# A nanobody against the Lcl C-terminal domain

The surface this nanobody covers on a bacterial Lcl C-terminal domain-containing protein is a patch of strands and adjoining loops, rich in tyrosines and bordered by charged side chains. All structures here are predictions, and each verdict on binding comes from computed assessment of the modelled interface, not from measurement.

Target sequence: MADRFELVDKMAVLDRETGLMWQREASAERMPWGDGAACIARLNTSGYAGFSDWRFPTRDELAGLILAEEDRQSGLYIDPLFGTQRNCWTSTQSEHHKACYVDFYYGDVYLIEENYANHFVRAVRTQRAG

Starting nanobody: QVQLVESGGGLVQAGGSLRLSCAASGSISEFIFVGWYRQAPGKQRELVAVIFDYGDTYYADSVEGRSTISSDNAKNTVYLQLSSLKPEDTAVYYCNALRGGKGGRAGSYDYWGQGTQVTVSS

Predicted complex (target, then binder):
Amino acid sequence: MADRFELVDKMAVLDRETGLMWQREASAERMPWGDGAACIARLNTSGYAGFSDWRFPTRDELAGLILAEEDRQSGLYIDPLFGTQRNCWTSTQSEHHKACYVDFYYGDVYLIEENYANHFVRAVRTQRAG
Amino acid sequence: QVQLVESGGGLVQAGGSLRLSCAASGSISEFIFVGWYRQAPGKQRELVAVIFDYGDTYYADSVEGRSTISSDNAKNTVYLQLSSLKPEDTAVYYCNALRGGKGGRAGSYDYWGQGTQVTVSS
């Protein structure tokens, strides 16, 4: 594959390394972790990018978008094909009502209490060829 | 190595106010967030308030509407203003800060102060 990331209908990004397809822009607003499922449900109801199987990414899935080196223009550790939302929740929870999120400014995974932070949500789906 | 020192605790009557300070030995602009936690006797440590490096603040329900977290970068200090204090606010209050490292190279490092006692009498 010459390029890892491919635009799909200008609204989604296919990651050819993983077979995962991502929302190009994340959610318009930051939200508490507990609102993430409803956010995803709205994408599916609206048929975002022509699909209805969007889901909340796991820690490992979203961390897979972290680049080894930051993009010089944005200062973020995510491919510039994606929108510039800095902090995105994952579906992965930990003890004491905490959830994992990715901060693309630092290029790493962090943990914080679910109700005491607002982050963006970037939905994912599994692409099936053929 | 960064050290965090809390101050401003003490004995106060119910309905009173206190301002807690968390002074850092280094620049607080290097922290992803700074949080205040508290631990009452026999209870688990709980989050009280958080301020993120991009300016957003968040509060536990138990202090919402009667607390304010803020930062003063020139003094490398984060403040927690508590008002309308209740006996239930009696606890040791701890400052917590998470330092980020770009690209994960330095790793994330979690700093804690030694705590300051707040006692609210009825």
């Amino acid at each position: 594959m010459a390029d890892r990331f491919e635009l799909v209908d200008k609204m989604a990004v296919l990651d050819r390394e993983t077979g995962l397809m991502w929302q190009r822009e994340a959610s318009a607003e930051r939200m508490p972790w507990g609102d993430g499922a409803a956010c995803i449900a709205r994408l599916n109801t609206s048929g975002y990018a022509g699909f209805s199987d969007w889901r909340f990414p796991t820690r490992d899935e979203l961390a897979g978008l972290i680049l080894a080196e930051e993009d010089r223009q944005s200062g973020l550790y995510i491919d510039p094909l994606f929108g510039t939302q800095r902090n995105c929740w994952t579906s992965t929870q930990s003890e004491h009502h905490k959830a994992c999120y990715v901060d693309f400014y630092y290029g790493d995974v962090y943990l914080i209490e679910e109700n005491y932070a607002n982050h963006f949500v970037r939905a994912v789906r599994t692409q099936r060829a053929g | 190595q960064v050290q965090l020192v809390e101050s401003g605790g003490g004995l106060v009557q119910a309905g009173g106010s206190l301002r807690l300070s968390c002074a850092a030995s280094g620049s607080i602009s290097e922290f992803i967030f700074v949080g205040w936690y508290r631990q009452a006797p026999g209870k688990q440590r709980e989050l009280v308030a958080v301020i993120f490096d991009y300016g957003d603040t968040y509060y536990a329900d138990s202090v919402e509407g009667r607390s304010t977290i803020s930062s003063d970068n020139a003094k490398n200090t984060v403040y927690l203003q508590l008002s309308s204090l209740k006996p239930e606010d009696t606890a040791v209050y701890y400052c917590n800060a998470l330092r980020g490292g770009k690209g994960g190279r330095a790793g994330s490092y979690d700093y804690w102060g030694q705590g300051t006692q707040v006692t609210v009498s009825s």

Residues are numbered sequentially along each chain, not by an antibody scheme. At the start, the binder's I32 in CDR1 lies against target Y106 and Y110, with F33 against target I112. CDR2 covers the target's A117 to H119, and its D53 forms a salt bridge with target R86. Framework residues reach target E113 and Y116, while CDR3 extends to target E70, Y77 and Y105.

Each step mutates the template, meaning the best design so far, and is compared with it. Mutations always refer to the binder.

## The CDR loops over the central tyrosines

Step 1, G100F in CDR3, is predicted to be strongly deleterious. The glycine only grazes target Y106 and Y110, and with phenylalanine there the complex cannot be modelled reliably. The loop may need glycine's small size or backbone freedom, but no contacts are available to confirm this. The template keeps G100.

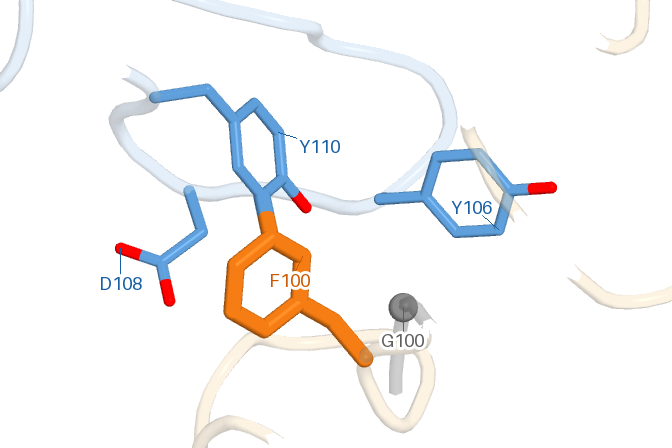
G100F beside target Y106, D108 and Y110, with the old side chain in gray, the new one in orange and target residues in blue. Dashes in these pictures mark polar contacts in a single prediction; the text follows the consensus of the predictions, so the two can differ.

Step 2 combines F52W and Y59N in CDR2 with G100R and G101R in CDR3, and comes out behind in the prediction. W52 keeps the phenylalanine's contacts with target I112, A117 and H119, adding Y101 and a hydrogen bond to the Y116 backbone. R100 forms a salt bridge with target D108 and a hydrogen bond to Y110, while N59 and R101 remain peripheral. Binder Y37 loses its hydrogen bond to target E113. The added contacts do not explain the result, no single mutation can be blamed, and none is kept.

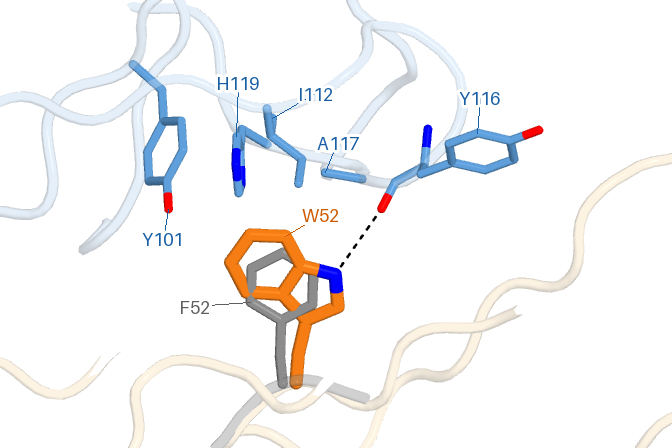
F52W with target Y101, I112, Y116, A117 and H119.

Step 3 makes I32T, F33T, F52L and G103N together, and the design is predicted to bind much worse. No dependable docked structure emerges. The first three mutations shrink hydrophobic side chains that cover target Y106, Y110, I112 and A117. The last replaces a glycine whose backbone hydrogen bonds to target Y77 and Y106. Any of these could matter, and the set is dropped.

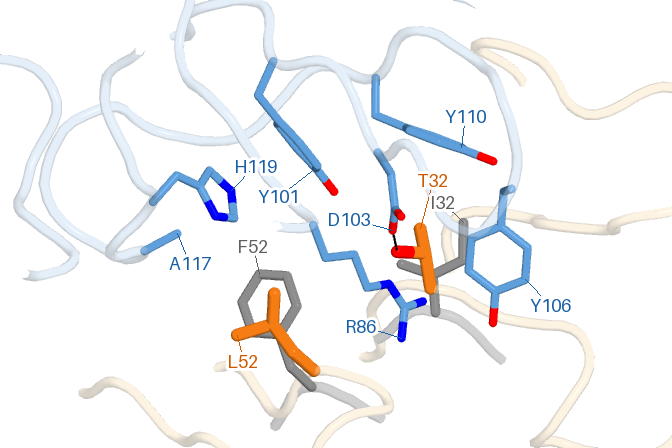
I32T and F52L among target residues including Y106, Y110, A117 and H119.

Step 4, I32V in CDR1, is expected to help greatly. Valine rests against target Y106 and Y110 just as isoleucine does, and binder Y54 gains a hydrogen bond to target R30. A plausible reading is that one carbon fewer lets the nanobody seat more closely while keeping a nonpolar contact with the rings. V32 enters the template.

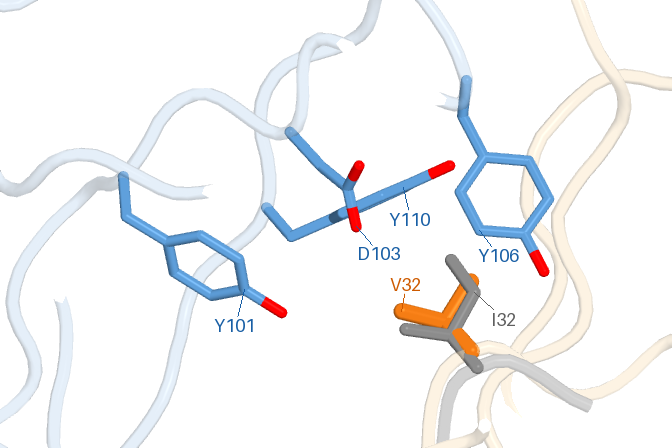
I32V with target Y101, D103, Y106 and Y110.

Step 5, G101V in CDR3, is predicted to be neutral. Like glycine, valine only skims target Y106 and Y110, although the neighbouring binder K102 picks up contact with Y106. The side chain seems to have room but little to do, and G101 stays.

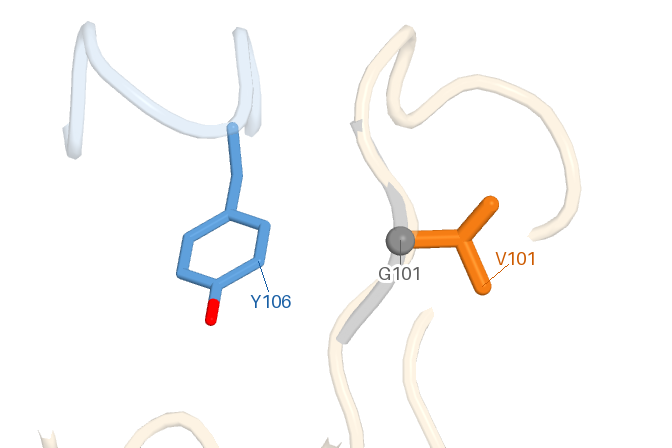
G101V next to target Y106.

With V32F in step 6, the design falls far behind in the prediction. The ring still meets target Y106 and Y110, but other contacts disappear: binder F52 with target H119, binder L98 with target Y110, and the hydrogen bond from binder Y54 to target R30. Losses this scattered suggest that the larger side chain props the interface open. The template keeps valine.

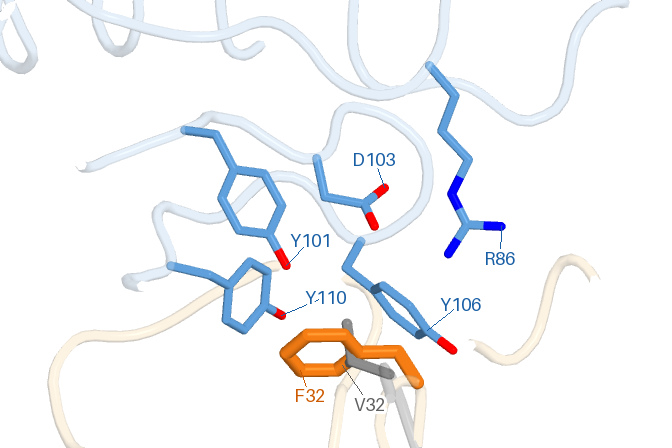
V32F with target R86, Y101, D103, Y106 and Y110.

Step 7 brings together F33M, G101P, K102R and G103A, and is predicted to be very harmful. M33 has only a glancing contact with target I112, which phenylalanine covers. A103 has no lasting contact, so the glycine's backbone hydrogen bonds to target Y77 and Y106 are gone. R102 retains the salt bridge to target E70, P101 leans on target Y106 and D108, and binder S108 gains hydrogen bonds as binder Y37 and Y54 lose theirs. The losses at 33 and 103 are plausible causes, though neither is isolated. All four mutations are discarded.

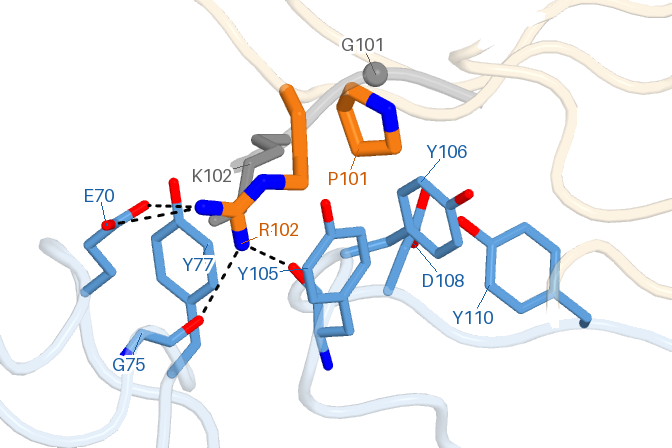
K102R and G101P with target residues including E70, G75, Y77, Y105 and Y106.

Step 8, L98F in CDR3, is expected to hurt. Both side chains lie against target Y110, so the contacts give no clear explanation. A rigid ring may simply fit this spot less well than leucine, which is retained.

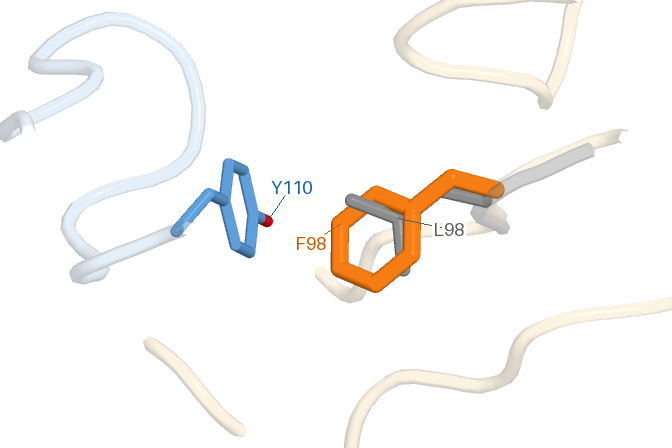
L98F against target Y110.

## The Y116 loop and the neighbouring tyrosine patch

Step 9, Y58W in CDR2, is predicted to bind worse. Tyrosine lies along target Y116, A117 and N118. Tryptophan keeps Y116 but trades the other two for N115, hydrogen bonding to its backbone. Binder A60 loses target Y116, while binder D53 gains contact with target Y106. The bigger ring appears to shift away from the stretch that tyrosine covers, and Y58 remains.

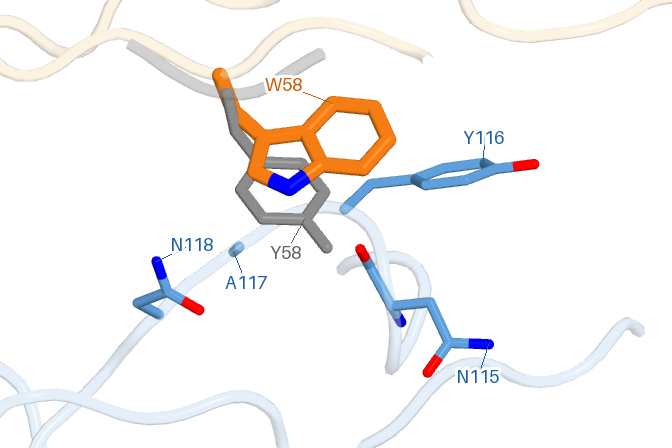
Y58W along target N115, Y116, A117 and N118.

In step 10, V32N is predicted to be highly deleterious. Asparagine stays against target Y106 and Y110 and adds hydrogen bonds to target Y101 and D103. Binder D53 gains contact with Y106, but binder Y54 loses its bond to target R30. The new bonds probably fail to repay the cost of stripping water from an amide among aromatic rings. V32 is kept.

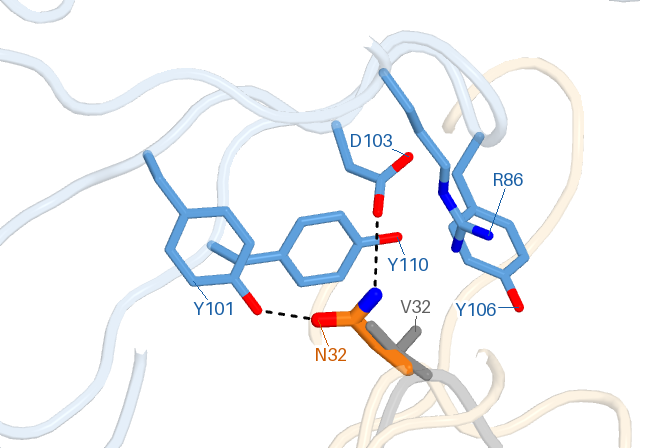
V32N with target R86, Y101, D103, Y106 and Y110.

Step 11, G101M, is predicted to be harmless but no improvement. Even this longer side chain merely brushes target Y106 and Y110. Together with the valine result, that suggests position 101 sits outside the close-fitting part of the interface. The template is unchanged.

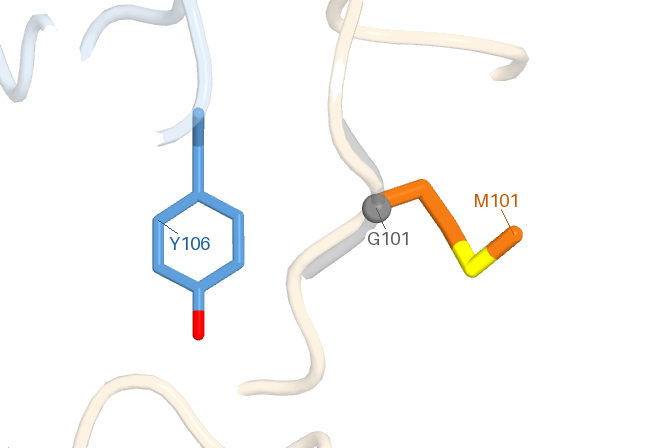
G101M next to target Y106.

Y58M, in step 12, comes out level in the prediction. Methionine covers the same target Y116, A117 and N118 as tyrosine, and binder D53 gains contact with target Y106. An aromatic ring therefore seems unnecessary at 58, but with no advantage the mutation is not adopted.

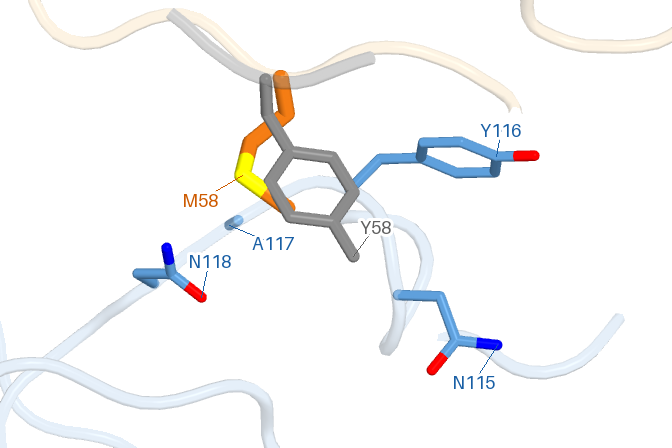
Y58M along target N115, Y116, A117 and N118.

Step 13, Y58H, is also predicted to be neutral. The smaller, more polar ring preserves contact with target Y116, A117 and N118, and binder V50 now reaches Y116. Covering this stretch appears to matter more than the exact chemistry, since tryptophan leaves part of it and fares worse. Tyrosine stays in the template.

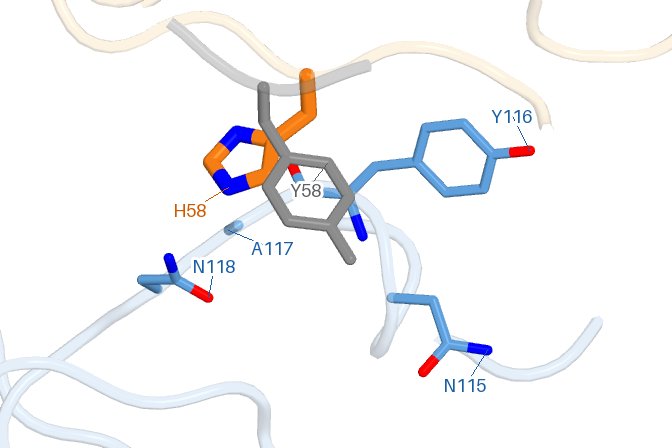
Y58H along target N115, Y116, A117 and N118.

## CDR3 and the charged edges

Step 14, A106G in CDR3, is predicted to be beneficial. Neither residue has a persistent contact with the target, so direct interactions do not account for the gain. Glycine might let the loop adopt its bound shape with less strain. G106 joins the template.

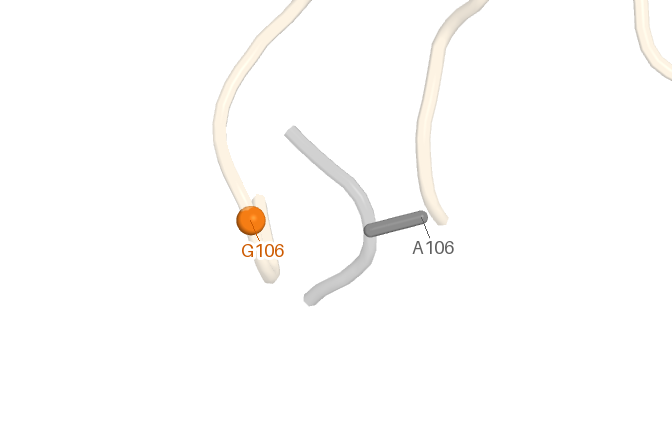
A106G, with no target residue near enough to be drawn.

Step 15 combines F52Y, Y58F, R99Q and K102R, and comes out ahead in the prediction. Y52 hydrogen bonds to the backbone of target Y116 and keeps A117, giving up I112 and H119. F58 still covers target Y116 to N118, without the tyrosine's bond to the N118 backbone. Position 99 stays clear of the target.

R102 preserves the lysine's salt bridge to target E70, its bond to the G75 backbone and its contacts with Y77 and Y105. It adds a bond to the Y105 backbone and contact with Y106, as suits a broad guanidinium group with several hydrogen bond donors. Elsewhere, binder D56 pairs with target R30, and the backbone of binder L47 bonds to target Y116 as binder A60 loses that residue. Credit belongs to the set, especially since K102R also appears in the unfavorable step 7. All four are carried forward.

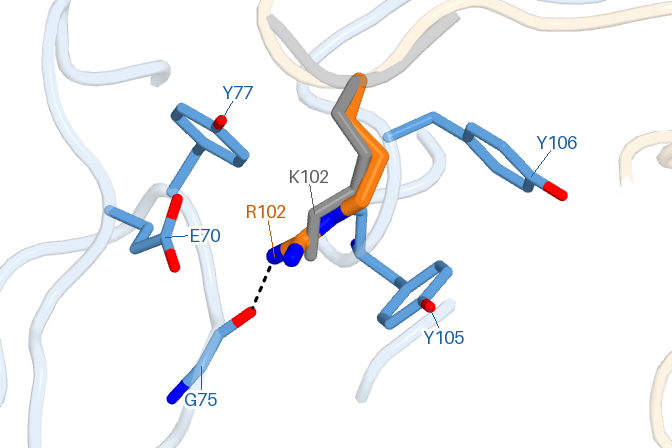
K102R with target E70, G75, Y77, Y105 and Y106.

Step 16, Y52D in CDR2, is expected to hurt severely. Aspartate loses the tyrosine's bond to the target Y116 backbone and its contact with A117, and only just reaches target N87. Binder L47 loses its backbone bond to Y116 and binder V50 its contact there, while binder Y37, D53 and A60 gain contacts. A short, charged side chain probably leaves unfilled the space that a ring occupies. Y52 is retained.

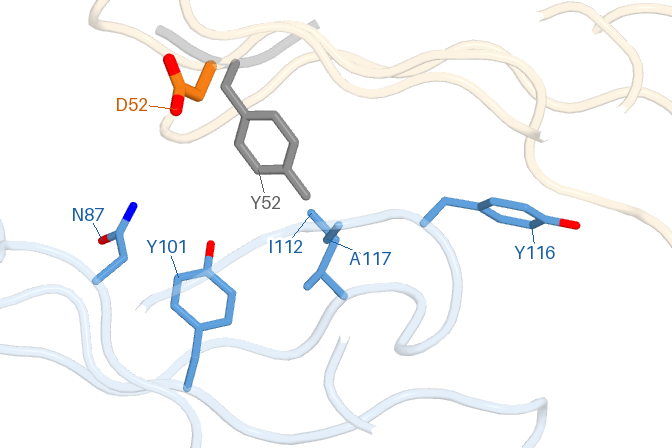
Y52D with target N87, Y101, I112, Y116 and A117.

Step 17, E30S in CDR1, is predicted to bind about as well as the template. Glutamate and serine both sit at the fringe of target Y106, so neither length nor charge seems to count for much here. E30 stays.

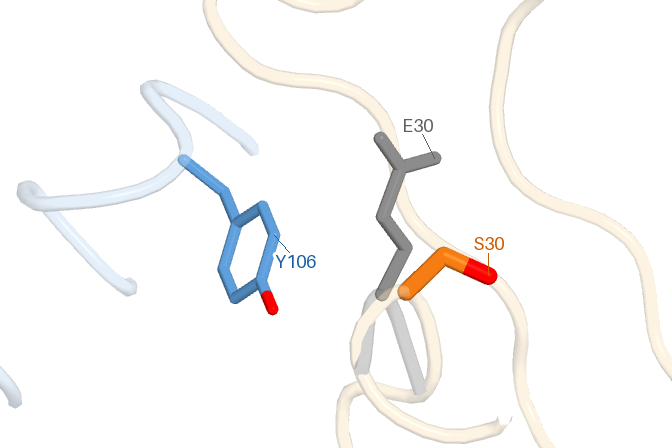
E30S near target Y106.

In step 18, R102F is predicted to bind far worse. Phenylalanine keeps contact with target Y105 and Y106 but loses Y77, the salt bridge to E70 and the bonds to the G75 and Y105 backbones. Binder G104 also loses its backbone bond to target Y106, and binder D56 its pairing with target R30, while binder A60 regains target Y116. A ring alone apparently cannot replace the charge and hydrogen bond donors that anchor this loop. The template keeps R102.

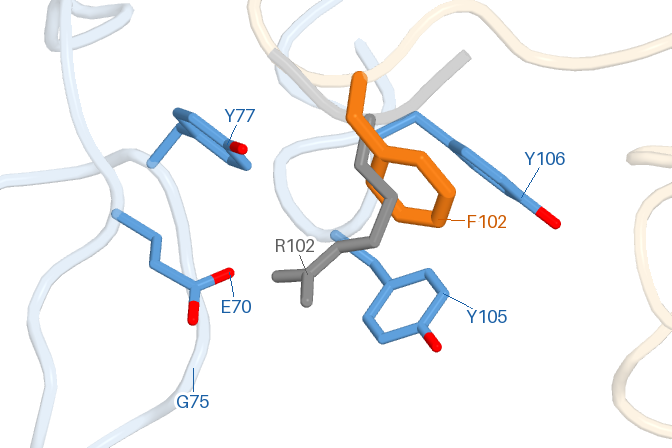
R102F with target E70, G75, Y77, Y105 and Y106.

## The interface as a whole

The best design is the template from step 15, carrying I32V, F52Y, Y58F, R99Q, K102R and A106G. It is predicted to bind far better than the starting nanobody, and its interface is modelled with confidence.

Final nanobody: QVQLVESGGGLVQAGGSLRLSCAASGSISEFVFVGWYRQAPGKQRELVAVIYDYGDTFYADSVEGRSTISSDNAKNTVYLQLSSLKPEDTAVYYCNALQGGRGGRGGSYDYWGQGTQVTVSS

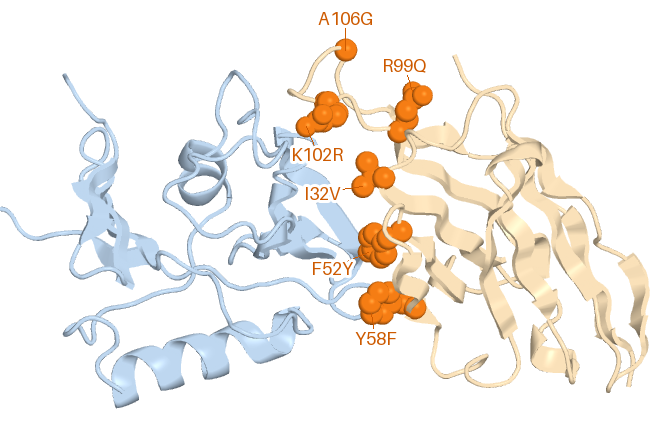
The final complex, with the target in pale blue, the binder in pale orange and side chains that differ from the start as orange spheres.

Over target Y106 and Y110, the predictions favor a small nonpolar side chain at binder position 32. Valine does better than isoleucine, and both phenylalanine and asparagine do much worse. Leucine is preferred to phenylalanine at 98. Binder F33 covers target I112, though it is never mutated on its own.

Along target Y116 to N118, they favor an aromatic residue over aspartate at binder 52, with tyrosine in the best design. Binder 58 accepts tyrosine, methionine or histidine, and phenylalanine as part of a set, while tryptophan is disfavored.

At the edges, the models favor lysine or arginine at binder 102, facing target E70, and retain binder D53 and D56 opposite target R86 and R30. Glycine is favored over phenylalanine at binder 100 and over alanine at 106. Binder G103 and G104 supply backbone hydrogen bonds and look worth preserving, although neither is tested alone. The single mutations at binder 30 and 101 make little difference.

The changes to avoid, by these predictions, are extra bulk against the central tyrosines, a polar group at 32, a short acid at 52 and an uncharged ring at 102. A new hydrogen bond is not enough to justify a mutation when the side chain fits its surroundings poorly.